# Shaping an antibody Fv against a PadR family regulator

The target is a PadR family transcriptional regulator from the Terrabacteria group, or one domain of it: MDIEDWKSQLKRGSLELCILTLLKNRPYYGYELITVLSNWEIVAAKENTIYPLLRRLTKENFLESYWEDAENGPRRKYYCITPLGIKYLVEMTTQWTYLKLAITDIQKYEEE

The starting antibody Fv is: VH: QVQLVQSGAEVKKPGASVKVSCKGSGYNFLLFNLHWVRQAPGQRLEWIGEIDPLFDTRKYNQKFKGRVTLTVDISASTAYMELSSLRSEDTAVYYCARQILLSGGYYALDIWGQGTLVTVSS VL: DVVMTQSPLSLPVTPGEPASISCRSSQSLSRSGSRWRLNWYLQKPGQSPQLLIYGASNRASGVPDRFSGSGSGTDFTLKISRVEAEDVGVYYCMQTLQIPYTFGQGTKVEIK

The two are predicted to dock like this:
Amino acid sequence: MDIEDWKSQLKRGSLELCILTLLKNRPYYGYELITVLSNWEIVAAKENTIYPLLRRLTKENFLESYWEDAENGPRRKYYCITPLGIKYLVEMTTQWTYLKLAITDIQKYEEE
Amino acid sequence: QVQLVQSGAEVKKPGASVKVSCKGSGYNFLLFNLHWVRQAPGQRLEWIGEIDPLFDTRKYNQKFKGRVTLTVDISASTAYMELSSLRSEDTAVYYCARQILLSGGYYALDIWGQGTLVTVSS
Amino acid sequence: DVVMTQSPLSLPVTPGEPASISCRSSQSLSRSGSRWRLNWYLQKPGQSPQLLIYGASNRASGVPDRFSGSGSGTDFTLKISRVEAEDVGVYYCMQTLQIPYTFGQGTKVEIK
Repeated sequence: MDIEDWKSQLKRGSLELCILTLLKNRPYYGYELITVLSNWEIVAAKENTIYPLLRRLTKENFLESYWEDAENGPRRKYYCITPLGIKYLVEMTTQWTYLKLAITDIQKYEEE
Repeated sequence: QVQLVQSGAEVKKPGASVKVSCKGSGYNFLLFNLHWVRQAPGQRLEWIGEIDPLFDTRKYNQKFKGRVTLTVDISASTAYMELSSLRSEDTAVYYCARQILLSGGYYALDIWGQGTLVTVSS
Repeated sequence: DVVMTQSPLSLPVTPGEPASISCRSSQSLSRSGSRWRLNWYLQKPGQSPQLLIYGASNRASGVPDRFSGSGSGTDFTLKISRVEAEDVGVYYCMQTLQIPYTFGQGTKVEIK
């Protein structure tokens, strides 16, 4: 087993949170999300990972989508977070915070 | 009922600081960003900044950066704006306003506080 | 900063007559040529601002249908089809495309 397997597991557990976090700030189109996420290797993802995830989040009503005609370029499908998506994001962010704190506490754990 | 209630009017001398509070009620404080906007006498509305209570992050109008600090106390559902090094031109009504997400991915300020008059005079 | 310019700055009206308020921005209020980041607010005498129109043309909840917004790019208009006494106050356009968010100078609507 190598570190790449571990990194893949971390990405599977965190990518949805990262996408919703970005979408809370503003709408994005799919390729734009891929580009922005590439700034962080651990959560970088390609089309075959991102688009199925966007489709599922939309089906679950955490996202809406719309087409926008670009003045200079191809027509793009934008995704925007919904109020239900923001509520879910709050829950995910809270649980991520608890996980971070738990790992920190375990690192300091001393048995007697 | 959703509302934002601000602290009372303040009179300050040049060089002092002021801290205005904005208490939200009737809604989940973590779900909405809060904005601060001021209006000097006879002038237009001026955006000061916004705070995201979920991530504890802030955006400021650069003309106020260095003098303004936005904070939240989530357990009290209260936001604060502190403005330091006050000058006479900071005399204004200061508003907090809630950001709401609307259909189509639009954001707007749907609920505003009643305003807090801050007067800076010698 | 995006400069927002309103005209007229003062608009005396007779009740029952239409009113029209212009708002111009120093740059396009969209990232892609649609979905305009332009809101309209009304500040009645002695009150806090209230949302009228979002996204250039969408009425906020509870806003009467005599209010309508239109426009694109850098030119936006708020219309009141039949002004009522309760419509007096100062009207502001606000761009929400980029920080610092900026307002127009305001248009004072009053009964003559």

The site includes helical residues of the target (T21, K24, N25 and a face running from P83 to T93), strand residues such as Y66, E68, Y78 and I81, and loop residues R26, P27 and T82. Target residues have no prefix, while binder residues carry H: for the heavy chain or L: for the light, numbered sequentially along each chain. Every structure and effect on binding here is a computed estimate, not a measurement.

## 1. H:K59L

H:K59 in CDR-H2 hydrogen-bonds to N25. Would H:K59L leave binding unaffected?

Result: No, predicted binding drops, and the starting design remains the running best. The leucine cannot be placed reliably, but its side chain cannot donate a hydrogen bond, which may explain the loss.

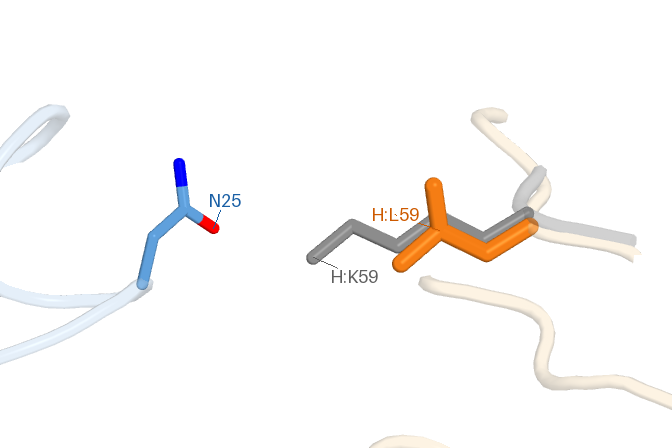
H:K59L beside N25, with the old side chain gray, the new one orange and the target blue. Throughout, dashed lines are the polar contacts of just the one model drawn; the text counts only contacts that most of the models share.

## 2. L:S34H + L:R35Q

In CDR-L1, L:S34 hydrogen-bonds to E68 through backbone and side chain, and L:R35 rests against Y66 and E68. Is L:S34H + L:R35Q likely to hurt the interaction?

Result: No, the modelled interaction stays about the same, and neither change is kept. The histidine lies against E68 without those bonds, while the glutamine contacts Y66 and hydrogen-bonds to it. Gain and loss may cancel.

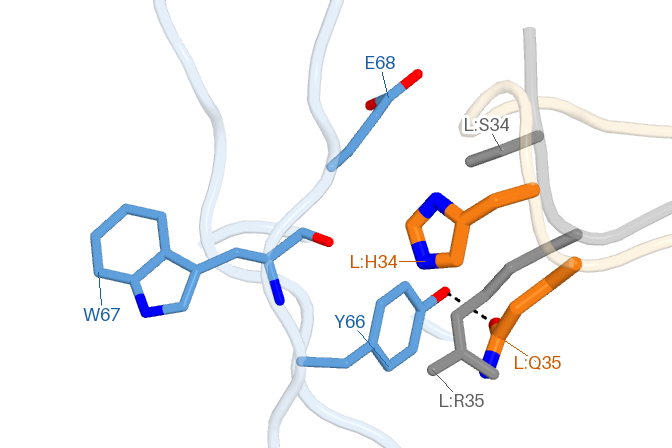
L:S34H + L:R35Q with Y66, W67 and E68.

## 3. H:Y107D

H:Y107 in CDR-H3 hydrogen-bonds to the backbone of K24. How does H:Y107D compare with the running best?

Result: It is predicted to match it and is not adopted. The aspartate makes no lasting contact, and H:L101 leaves T82 and P83. A new hydrogen bond from the H:G104 backbone to E64 may compensate.

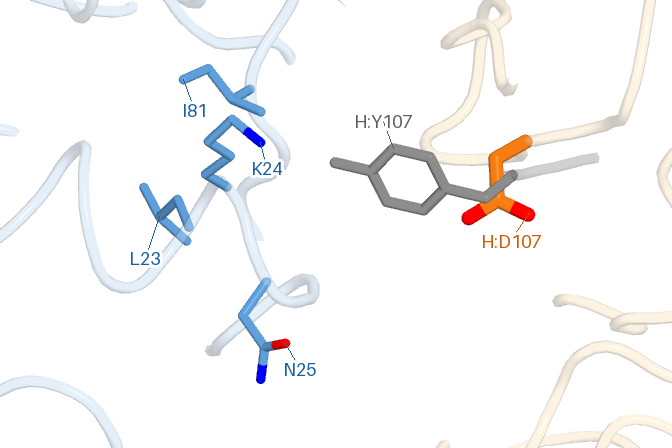
H:Y107D with L23, K24, N25 and I81.

## 4. H:L30Q

H:L30 in CDR-H1 sits against V90. Does H:L30Q help or hurt?

Result: It hurts predicted binding badly and is dropped. The glutamine's position is uncertain, but a polar amide is presumably a poor substitute for leucine against a hydrophobic valine.

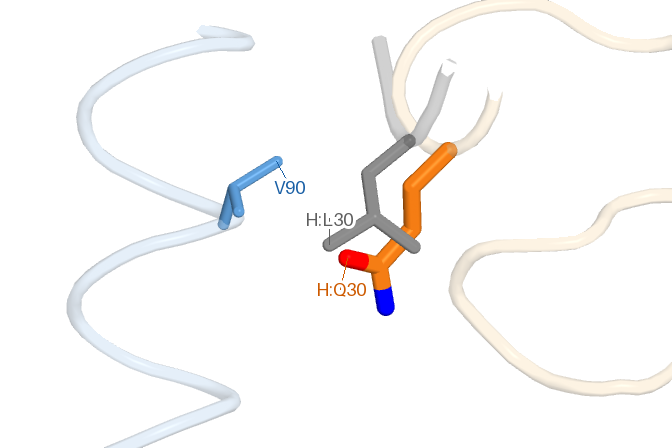
H:L30Q with V90.

## 5. H:D52Y

H:D52 in CDR-H2 forms a salt bridge with K24. Is it true that H:D52Y would leave binding as it is?

Result: No, computed binding falls sharply, so the aspartate stays. No dependable arrangement emerges for the tyrosine. It probably deprives K24 of a negative partner and may also crowd the site.

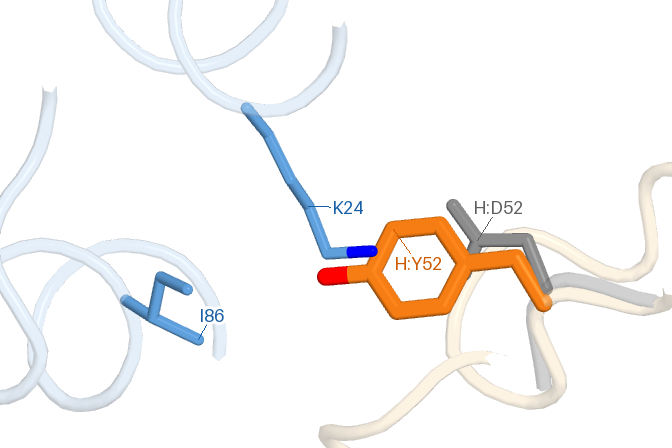
H:D52Y, laid onto the earlier design's pose, with K24 and I86.

## 6. H:F55L + L:R31P

H:F55 in CDR-H2 nestles among T21, K24, L89 and T93, while L:R31 in CDR-L1 lies near R26, another positive charge. Is H:F55L + L:R31P likely to weaken the interaction?

Result: No, it is expected to stay about level, and the pair is set aside. The smaller leucine reaches only T21, and the proline grazes E68. Relief from charge repulsion might offset the lost packing, though the effects cannot be separated.

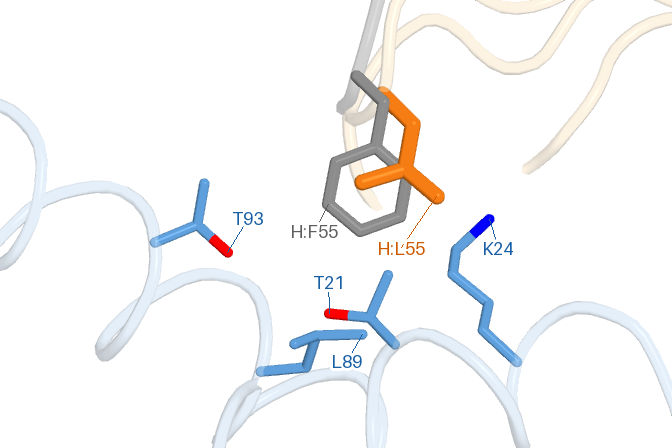
H:F55L with T21, K24, L89 and T93.

## 7. L:R31Q

L:R31 still holds its positive charge close to R26. How does L:R31Q fare against the running best?

Result: It is predicted to outperform it and becomes the running best. The neutral glutamine only brushes R26, so reduced repulsion is a likely reason. Nearby, L:S32 leaves E68 to hydrogen-bond with Y78, and L:S34 loses its side-chain bond to E68.

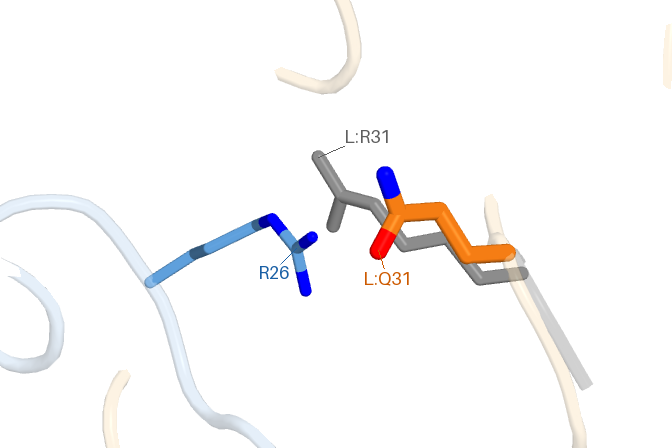
L:R31Q with R26.

## 8. L:S32G

L:S32 in CDR-L1 now hydrogen-bonds to Y78. Does L:S32G help or hurt?

Result: Neither, by prediction, so serine stays. Glycine only skims E68 and Y78, while L:Q31 settles against R26. The serine's bond seems either minor or easily compensated.

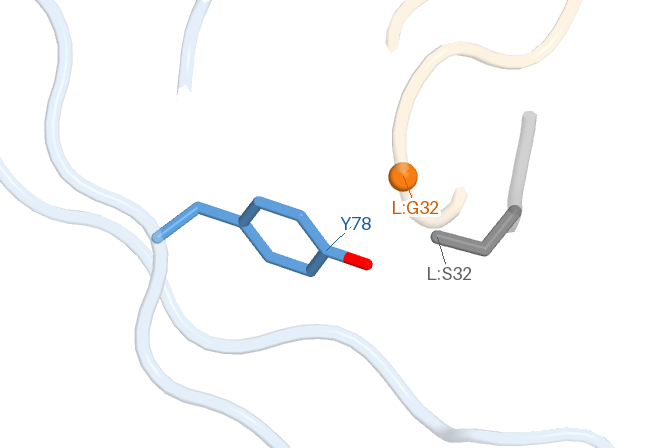
L:S32G with Y78.

## 9. L:R37V + L:I99V

L:R37 in CDR-L1 lightly touches P27 and Y66, and L:I99 in CDR-L3 has no persistent target contact. Would binding be unaffected by L:R37V + L:I99V?

Result: No, predicted binding rises, and both changes join the running best. Neither valine steadily touches the target, but L:S32 switches its hydrogen bond from Y78 to Y66, L:S34 regains its side-chain bond to E68, and L:R35 meets P27. The benefit may come from a better-seated CDR-L1, and neither change can be credited alone.

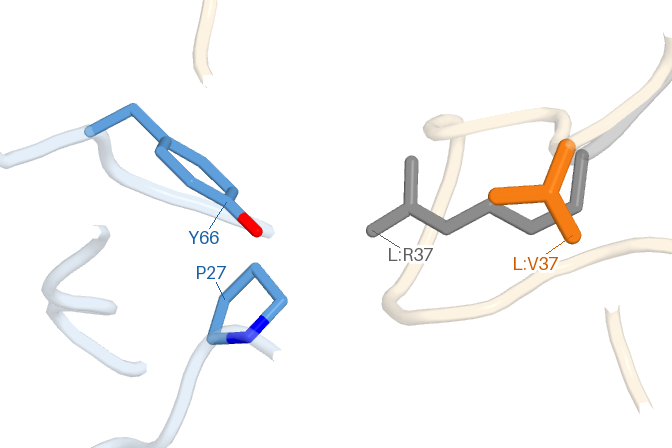
L:R37V with P27 and Y66.

## 10. L:S32N

L:S32 now hydrogen-bonds to Y66 and leans on Y78. Is L:S32N likely to harm the interaction?

Result: No, the computed interaction is about the same, and serine is retained. Asparagine reproduces both contacts, suggesting that either small polar residue can fill this role.

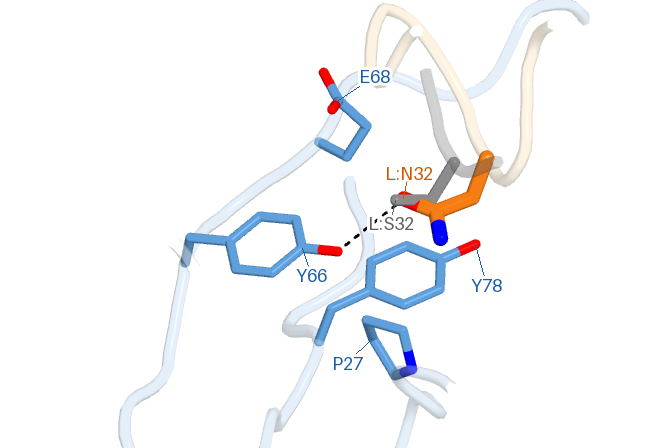
L:S32N with P27, Y66, E68 and Y78.

## 11. H:Y107W

H:Y107 still bonds to the K24 backbone. How does H:Y107W measure up to the running best?

Result: It is predicted to underperform and is discarded. Tryptophan finds no stable contact, and L:R35 leaves P27, although H:L54 gains contact with K24. Aspartate loses the same hydrogen bond without penalty in mutant 3, so the trouble may be tryptophan's bulk or the lack of a compensating bond.

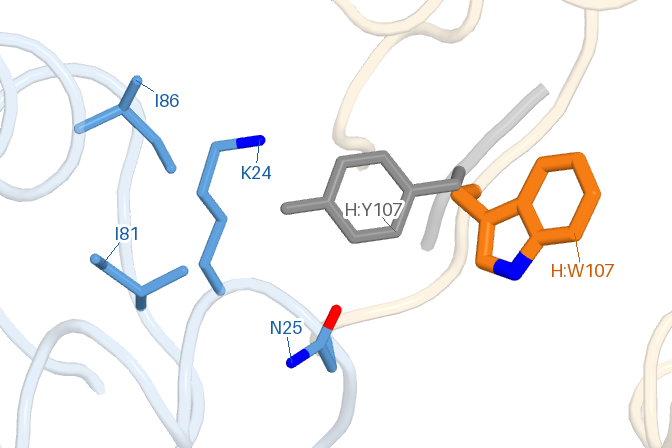
H:Y107W with K24, N25, I81 and I86.

## 12. H:L54F + L:S34Y

H:L54 in CDR-H2 fits against L89, V90 and T93, and L:S34 hydrogen-bonds to E68. Does H:L54F + L:S34Y help or hurt?

Result: It hurts modelled binding severely, and neither change is kept. The phenylalanine retains V90 and T93 but misses L89, and the tyrosine abandons E68 for R26. H:L30 also loses V90, and H:L31 loses I86 and K87. Either larger ring could be pushing the interface out of register.

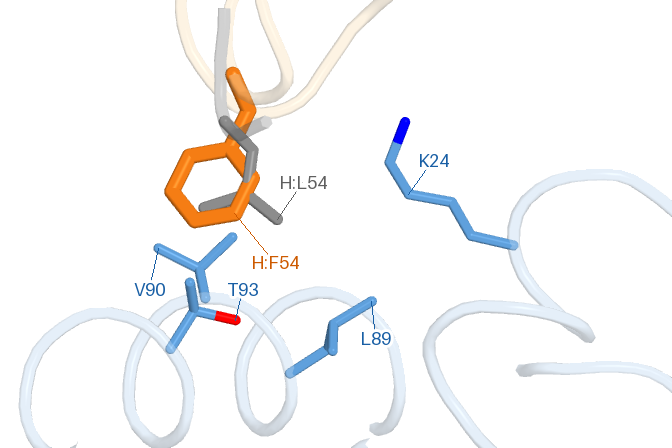
H:L54F with K24, L89, V90 and T93.

## 13. H:G104Y + L:S32N

H:G104 in CDR-H3 just reaches E64 and C80, while L:S32 engages Y66 and Y78. Is it true that H:G104Y + L:S32N would leave binding unaffected?

Result: Yes, predicted binding is essentially unchanged, and the running best stands. The tyrosine only grazes E64, Y66 and C80, apparently adding little useful packing, and asparagine again preserves the serine's contacts.

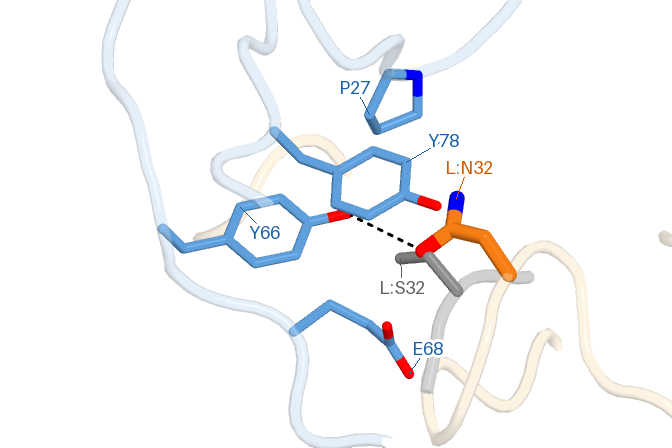
L:S32N with P27, Y66, E68 and Y78.

## 14. H:L31Y + L:Q31P

H:L31 in CDR-H1 lies across I86, K87 and V90, and L:Q31 now rests on P27. Is H:L31Y + L:Q31P likely to hurt the interaction?

Result: No, it is expected to remain much the same, and the pair is not adopted. The tyrosine contacts K87 and V90, while the proline has no regular partner. H:L101 loses I86, L:R35 loses P27, L:S32 moves its hydrogen bond from Y66 to E68, and H:L54 picks up K24. This mutant alone cannot distinguish neutral changes from opposing ones.

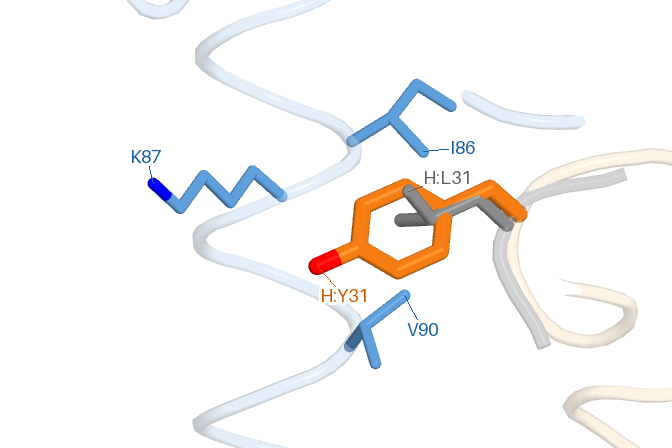
H:L31Y with I86, K87 and V90.

## 15. H:L31Y

H:L31 still contacts I86, K87 and V90. How does H:L31Y alone compare with the running best?

Result: It is predicted to do better and becomes the running best. The tyrosine keeps K87 and V90, but both it and H:L101 lose I86, so the contacts do not readily explain the gain. Perhaps the ring covers the valine and the lysine's hydrocarbon stem more effectively. The comparison suggests that L:Q31P cancels this benefit in mutant 14.

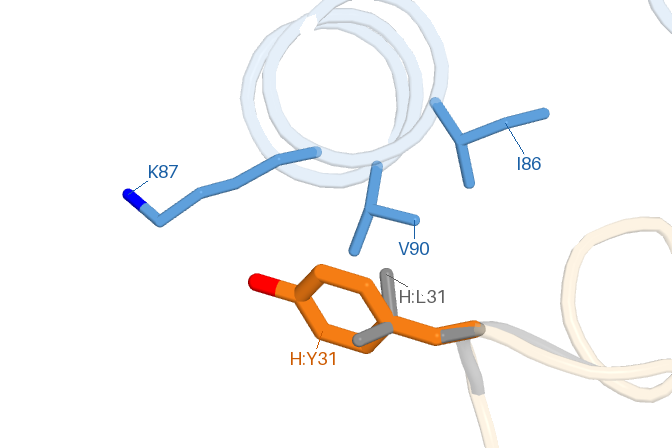
H:L31Y with I86, K87 and V90.

## Which design comes out best?

Mutant 15 carries H:L31Y + L:R31Q + L:R37V + L:I99V. It is predicted to be far better than the start, with a confidently modelled interface.

Its sequence is: VH: QVQLVQSGAEVKKPGASVKVSCKGSGYNFLYFNLHWVRQAPGQRLEWIGEIDPLFDTRKYNQKFKGRVTLTVDISASTAYMELSSLRSEDTAVYYCARQILLSGGYYALDIWGQGTLVTVSS VL: DVVMTQSPLSLPVTPGEPASISCRSSQSLSQSGSRWVLNWYLQKPGQSPQLLIYGASNRASGVPDRFSGSGSGTDFTLKISRVEAEDVGVYYCMQTLQVPYTFGQGTKVEIK

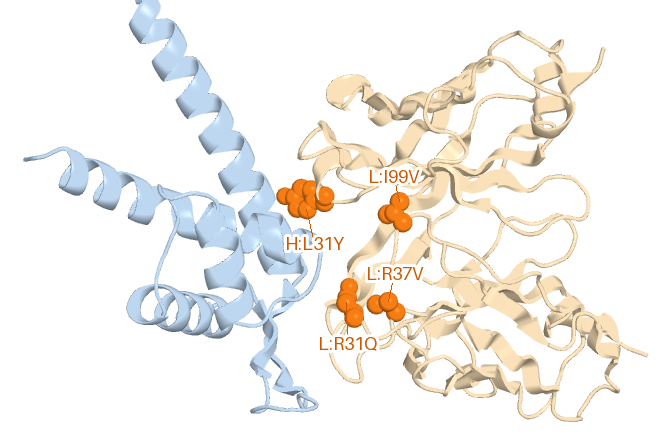
The whole final complex, with the target pale blue, the binder pale orange and the side chains that differ from the start as orange spheres.

## What does this target want from a binder?

The predictions favor hydrophobic heavy-chain residues over the helical patch around V90: leucine at H:30 and H:54, and tyrosine at H:31. H:F55 and H:L101 extend this packing, although leucine at H:55 is tolerated in one paired change. K24 is best served by a negative partner, H:D52, accompanied by hydrogen bonds from H:N33 and H:Y107. Lysine is preferred to leucine at H:59, even though its bond to N25 is absent from the final model.

On the light chain, the predictions favor neutral glutamine at L:31 near R26 and P27, with L:S34 bonding to E68 and L:R35 lying against P27 and Y66. Valines at L:37 and L:99 help as a pair, apparently indirectly. L:32 is permissive, accepting serine, asparagine or glycine.

They argue against a polar amide at H:30, trading the H:52 charge for an aromatic ring, tryptophan at H:107, and large rings at H:54 and L:34 together. At L:31, they disfavor arginine and probably proline.